# Designing a minibinder for the TrpR-like protein YerC/YecD

The target is the TrpR-like protein YerC/YecD from Alphaproteobacteria.

Target sequence: MGYEYATNRIRNLCDTLSCIDDAEEVNSFLIDLCTPAELRALSERWQMARLLDSGGLSYRGIRAVTGVSTTTIGRVARFLKDESYQGYRRVLDHLKTHTTGH

Starting minibinder: SNLENLSEEDRDTLYDMKYALEFLIEYLEEGASVKEIKEEEGDDVIEIIKKGGDLEVVKKMKEGFLILVDGGDREEALKIFKENLEDVKKKLQ

All structures and effects described here come from computation, and none was measured in an experiment.

## The binder's first helix and the target's Y59 and R60

What happens when Y19K, E22V and E26S are made in the first helix of the starting design, our initial template? Predicted affinity decreases sharply. In the template, Y19 lies against the target's G74, A77 and R78 and hydrogen-bonds to its D82. E22 hydrogen-bonds to the target's Y59, while E26 engages S58 and the backbone of Y59 and R60. The variant cannot be placed reliably on the target, and the damage cannot be assigned to any one mutation.

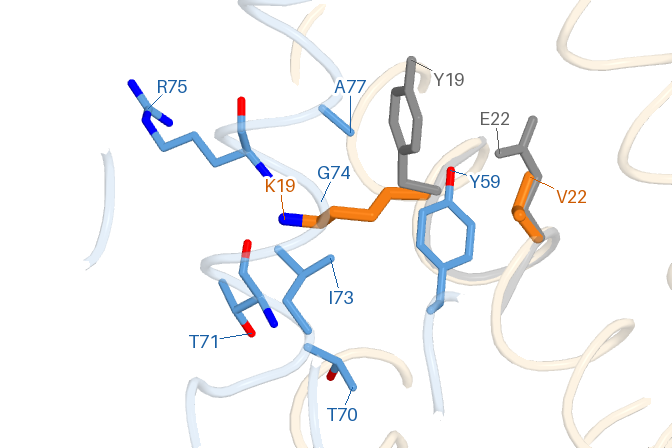
Y19K and E22V, overlaid on the template's pose near the target's Y59, G74 and A77, with old side chains in gray, new ones in orange and target residues in blue. These views use one predicted model apiece and draw its polar contacts as dashes; the text counts only contacts that most of the models share.

How does the template respond to F23M and Y27W in the first helix, with E40A in the second? The combination is predicted to be neutral, and the template stays. M23 keeps the phenylalanine's contacts with the target's Y59 and T70 and also reaches I73, while W27 rests against the target's R60 as the tyrosine did. A40 still touches the target's R63 but gives up the salt bridge to it and a backbone hydrogen bond to T70. Gains and losses may cancel, or each change may matter little.

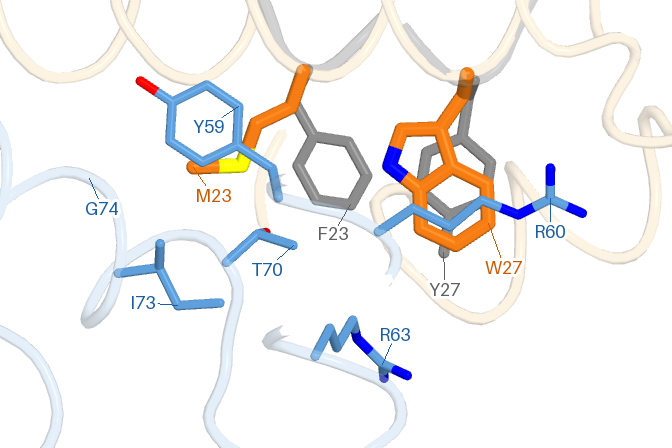
F23M and Y27W beside the target's Y59, R60, T70 and I73.

What about K18M, Y27A and E40S? This variant is expected to be a much weaker binder, with no dependable pose. Methionine cannot replace the salt bridge from K18 to the target's D82, alanine removes the ring that lay against its R60, and serine has no charge to offer its R63. Any of these losses could contribute.

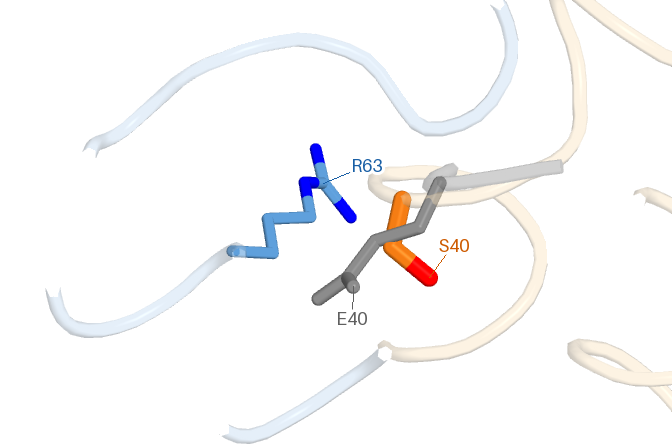
E40S and the target's R63.

What is the effect of E30W, late in the first helix, together with E36D in the second? The modelled interaction gets far weaker. Both glutamates form salt bridges with the target's R60. Tryptophan removes one charge and aspartate holds the other on a shorter arm, so the pair may leave the arginine poorly matched, although the variant's pose is too uncertain to confirm this.

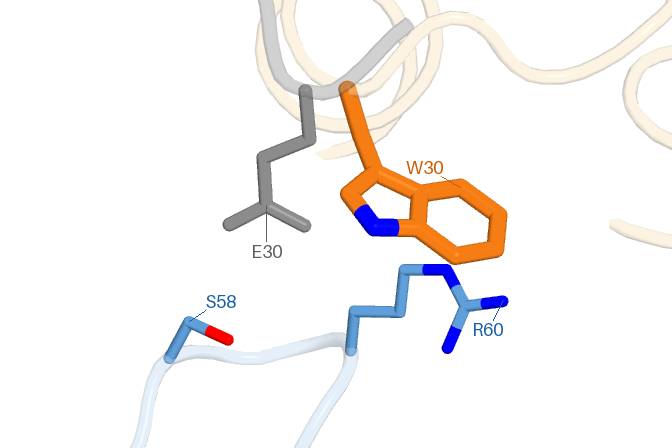
E30W near the target's S58 and R60.

Does Y19L on its own change the picture? It is predicted to be strongly deleterious, and no convincing complex emerges. Leucine is hydrophobic, but it has neither the flat ring that covers the target's G74, A77 and R78 nor the hydroxyl to hydrogen-bond with its D82. This single mutation shows that the model depends heavily on Y19, and it suggests that Y19K alone could account for the first variant's result.

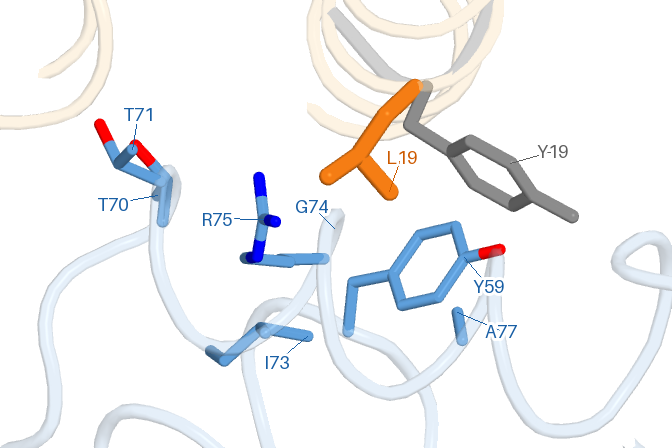
Y19L, overlaid on the template's pose near the target's G74, R75 and A77.

## Acidic side chains on both helices

What follows from D12N, E22K and E40K? Together they are predicted to weaken binding. N12 has a hydrogen bond to the target's R78 where aspartate had a salt bridge, and K22 leans on the target's Y59 without the former hydrogen bond. K40 loses the salt bridge to the target's R63 and links to it only through a backbone hydrogen bond. Y19 gains contact with the target's Y59, but making the binder more positive probably suits this arginine-rich surface poorly.

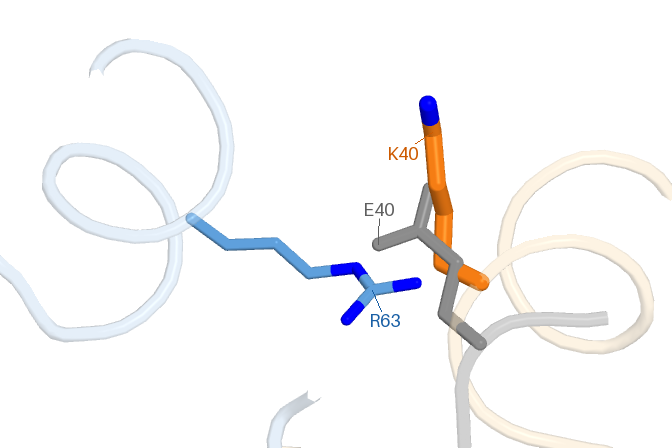
E40K and the target's R63.

How does a variant with D16P in the first helix and E36I in the second fare? Its predicted affinity decreases steeply, and its position on the target is unresolved. D16 has no steady target contact in the template, but proline lacks the backbone NH that a helix needs and could distort the stretch carrying Y15 and Y19. Isoleucine, meanwhile, removes the salt bridge from E36 to the target's R60. Either could be responsible.

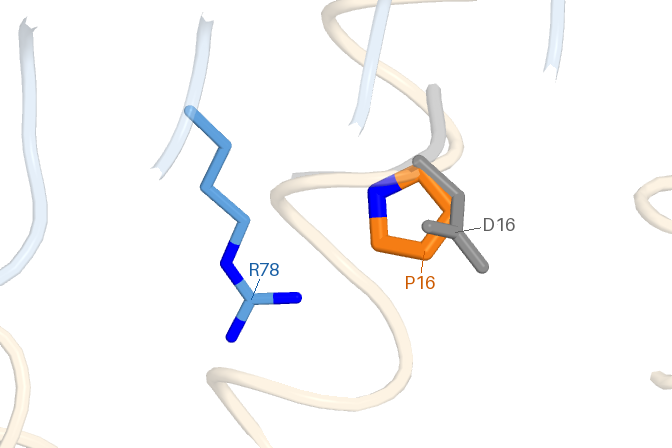
D16P, overlaid on the template's pose near the target's R78.

What does E41S, in the second helix, do by itself? Predicted affinity is essentially unchanged, so the starting design remains the template. The glutamate's hydrogen bond to the target's T70 disappears, and serine makes no lasting contact in its place. Elsewhere, the binder's E30 settles against the target's R60. The lost hydrogen bond appears to contribute little, as is common for bonds that compete with water.

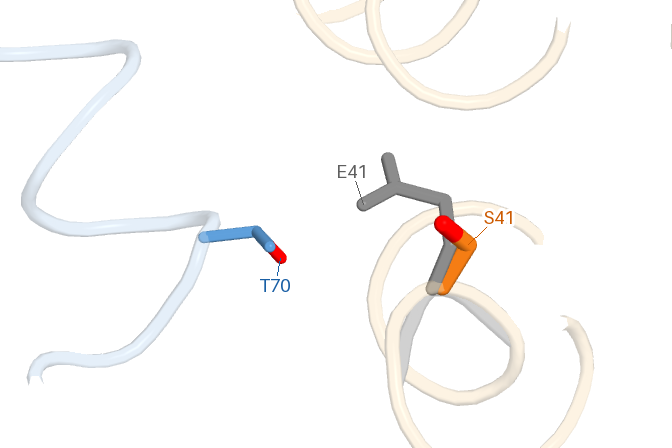
E41S and the target's T70.

## Around the target's R63 and T70

What happens with two amides, F23N and E40Q? The pair is predicted to weaken binding greatly. Asparagine is much shorter than the phenylalanine that spans the target's Y59 and T70, and glutamine keeps the shape of E40 without the charge that pairs with the target's R63. No reliable pose shows which matters more. Since A40 was tolerated in another combination, the lost charge may not be the whole explanation.

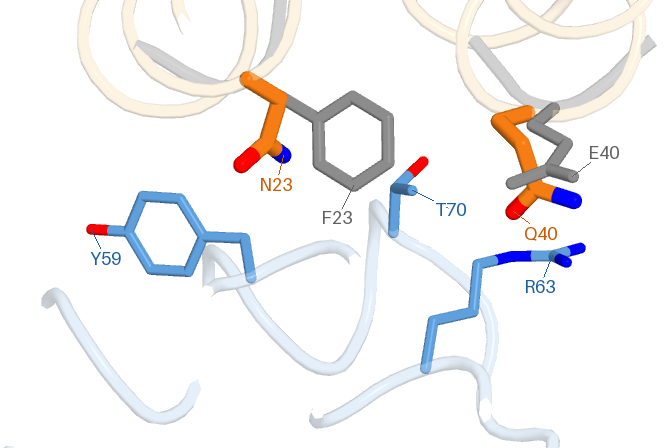
F23N and E40Q, overlaid on the template's pose near the target's Y59, R63 and T70.

How do Y15F, the loop mutation A32F and E40G act together? The modelled interaction gets much weaker, with no well-defined binding mode. Y15 lies against the target's R78 and D82, and phenylalanine preserves its ring. The other changes are more drastic: A32 only grazes the target's R60 and may have little room for a large side chain, while glycine removes the salt bridge to its R63 and could loosen the second helix.

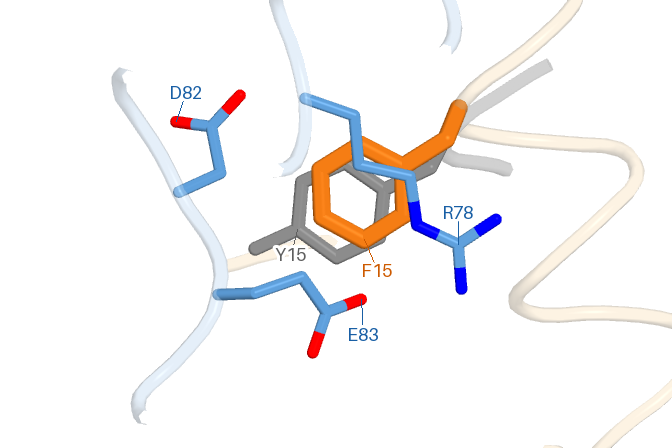
Y15F beside the target's R78, D82 and E83.

And F23V, E26Y and E40W? Predicted affinity decreases by a wide margin, and the model finds no trustworthy arrangement of the two proteins. Valine offers less surface to the target's Y59 and T70. Tyrosine cannot mimic the carboxylate of E26, which accepts hydrogen bonds from the backbone of the target's Y59 and R60, and tryptophan puts uncharged bulk beside its R63. These plausible costs cannot be separated.

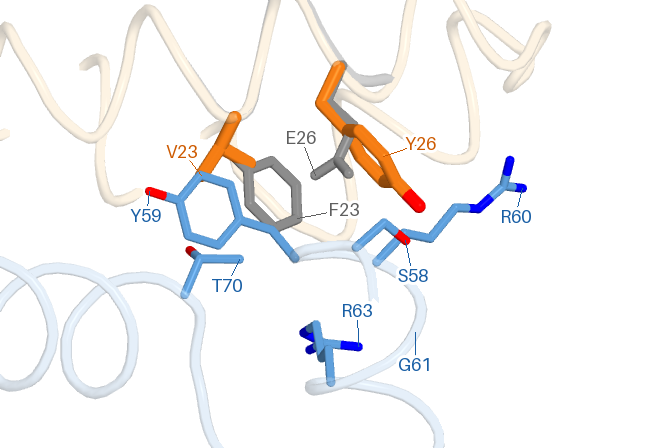
F23V and E26Y, overlaid on the template's pose near the target's S58, Y59, R60 and T70.

What comes of shortening one side chain with E40D? The mutation is predicted to be beneficial, and this variant becomes the template. D40 keeps the close contact and salt bridge with the target's R63, as well as the backbone hydrogen bond to its T70. The binder's E30 now also lies against the target's R60, but that happened with E41S too, without benefit. The contacts therefore do not explain the gain, though a less flexible acid may cost less to hold in place.

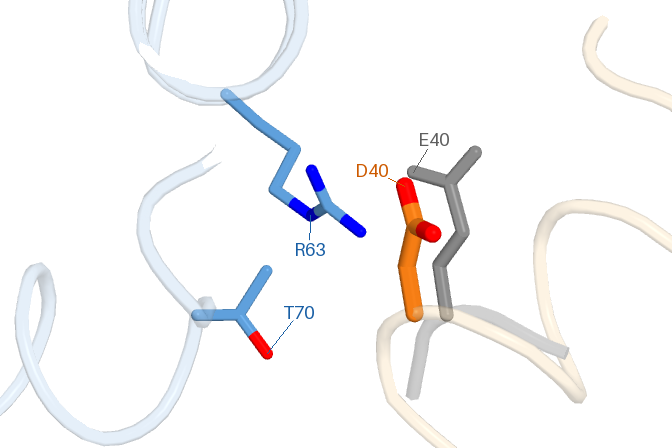
E40D with the target's R63 and T70.

With D40 in place, what do F23Q and E41F do? The modelled interaction gets stronger, and both mutations pass into the template. F23, which by this stage also touches the target's I73 and G74, gives way to a glutamine that keeps Y59 and T70 and adds a hydrogen bond to the T70 backbone. F41 trades a hydrogen bond to the same threonine for nonpolar contact, and Y19 gains packing against the target's D82. The polar and aromatic roles around T70 are in effect exchanged, and neither mutation can take the credit alone.

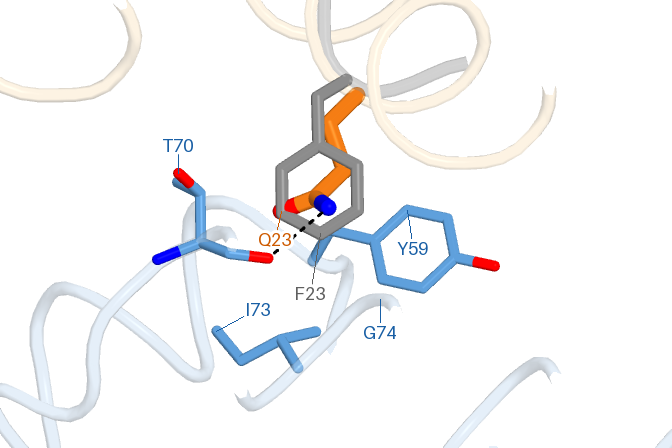
F23Q beside the target's Y59, T70, I73 and G74.

## The target's arginines and their neighbours

What is the result of the conservative pair R11K and E36Q? The variant is expected to be a far weaker binder, and its docking is uncertain. R11 forms a salt bridge with the target's E83 while sitting near the like charge of R78; lysine keeps the charge but changes its reach and shape. Glutamine cannot sustain the salt bridge from E36 to the target's R60. Every variant altering E36 has fared badly, which casts suspicion on that position, though each carried a second mutation.

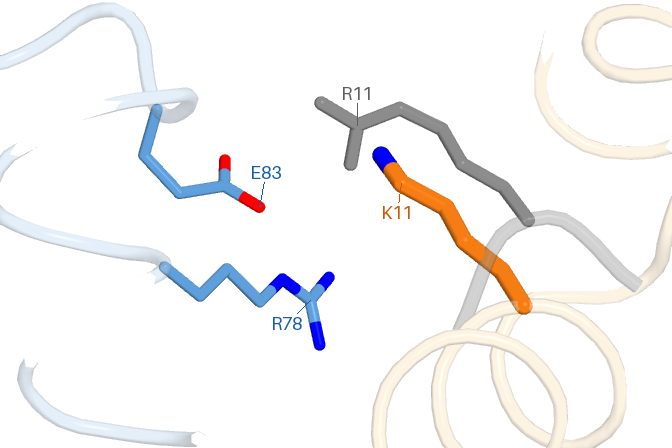
R11K near the target's R78 and E83.

How does D40S alone compare with the template? It is predicted to be highly deleterious, leaving no credible pose. Serine is small like aspartate but cannot form the salt bridge with the target's R63. That loss is a likely contributor in this template, although the earlier neutral variant containing A40 warns against treating the charge as essential in every setting.

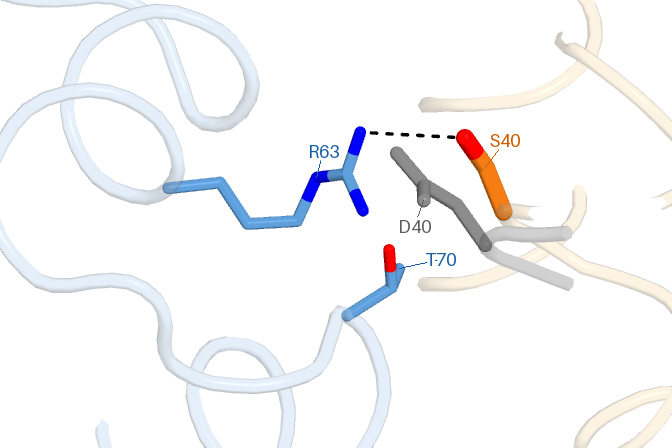
D40S with the target's R63 and T70.

What does Y15F do without companions? It is predicted to be neutral and is not adopted here. Phenylalanine lies against the target's R78 and D82 just as tyrosine does, so the hydroxyl seems dispensable. This points to A32F, E40G or both as the trouble in the earlier variant containing Y15F.

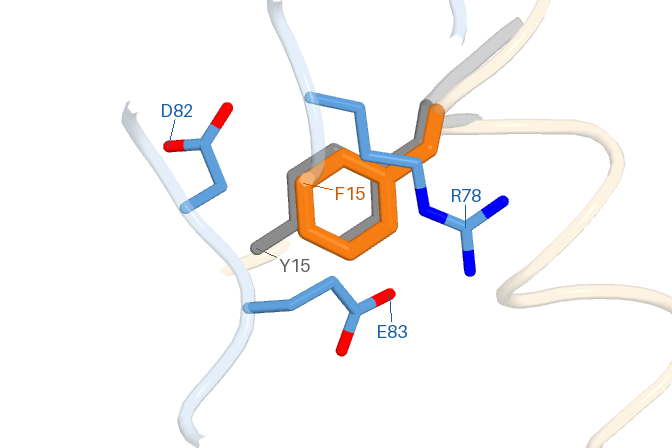
Y15F near the target's R78, D82 and E83.

What happens when E22D is paired with E30R? Predicted affinity decreases drastically, and the complex can no longer be modelled with confidence. In the current template, E30 hydrogen-bonds to the target's S58 and lies along R60 in a salt bridge, so arginine would turn attraction into repulsion. The shorter D22 may also fall short of the target's Y59. The charge reversal is the likelier cause, but it is not tested alone.

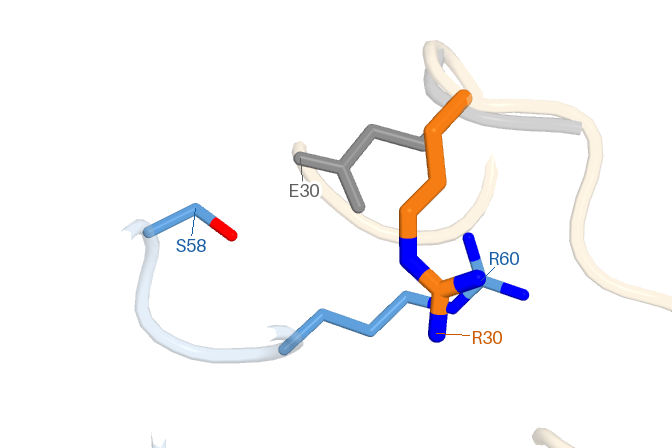
E30R, overlaid on the template's pose near the target's S58 and R60.

## The surface facing the target's Y59 and T71

How does the template take Q23R, Y27Q and D44T? The modelled interaction gets weaker. R23 keeps contact with the target's Y59 but loses T70, including the hydrogen bond to its backbone. Q27 touches the target's Y59 and hydrogen-bonds to R60 instead of covering it with a ring. T44 retains hydrogen bonding to the target's T71 but, unlike D44, only rests against T70.

Farther away, the binder's D12 and K18 lose their salt bridges to the target's R75 and D82, respectively, and Y19 leaves R78 for Y59, T70 and I73. The binder appears to shift, at the expense of the early part of its first helix.

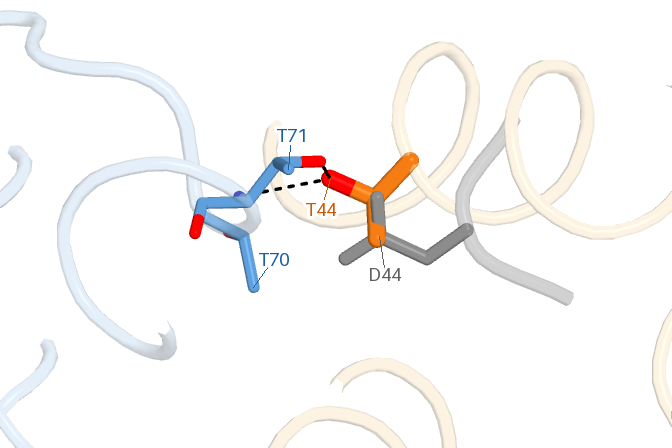
D44T beside the target's T70 and T71.

What do L3S, in the N-terminal loop, and Y15F and E22I, in the first helix, do together? They are predicted to strengthen binding, and the variant becomes the template. Position 3 makes no steady target contact with either side chain, and F15 keeps its place against the target's R78 and D82. I22 replaces a hydrogen bond to the target's Y59 with hydrophobic packing against it. Because Y15F alone was neutral, E22I is the most plausible source of the gain, though an indirect effect of L3S remains possible.

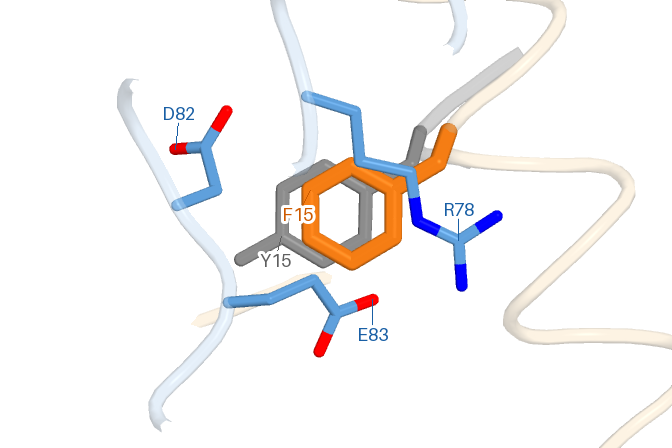
Y15F with the target's R78, D82 and E83.

## What this target wants from a binder

The best design overall carries L3S, Y15F, E22I, F23Q, E40D and E41F. It is expected to be a much stronger binder than the starting design, and its interface is modelled with confidence.

Final sequence: SNSENLSEEDRDTLFDMKYALIQLIEYLEEGASVKEIKEDFGDDVIEIIKKGGDLEVVKKMKEGFLILVDGGDREEALKIFKENLEDVKKKLQ

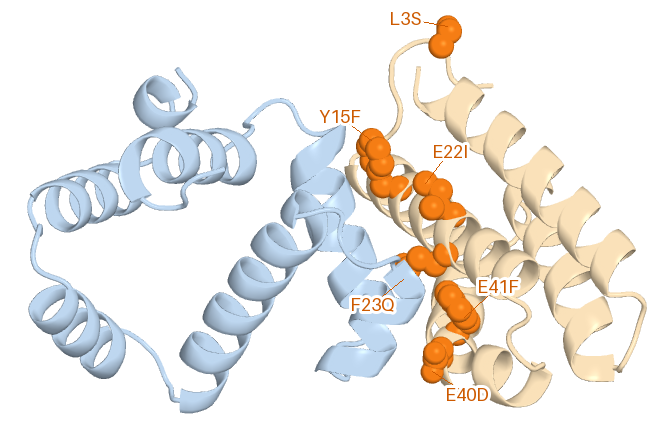
The whole final complex, with the target in pale blue, the binder in pale orange and side chains that differ from the start as orange spheres.

The predictions favor a tyrosine at binder position 19, covering the target's G74, A77 and R78 and hydrogen-bonding to D82. At position 15, either tyrosine or phenylalanine serves. They also favor nonpolar contact from I22 to the target's Y59 and from F41 to its T70, with Q23 reaching the T70 backbone, although these mutations helped only in combinations.

Around this core, the predictions favor acids facing the target's arginines: E30 and E36 at R60, D12 and D16 at R75, D12 also at R78, and aspartate rather than glutamate at position 40 beside R63. The binder's E26 and D44 supply hydrogen bonds at the target's Y59–R60 backbone and T70–T71, Y27 rests on R60, and R11 and K18 pair with E83 and D82.

The clearest things to avoid are leucine at position 19 and serine at position 40, each predicted to be very costly alone. Variants with several mutations also argue, less directly, against positive charges facing R60 or R63, short side chains at position 23, replacing E26 or E36, and proline or glycine within the binding helices.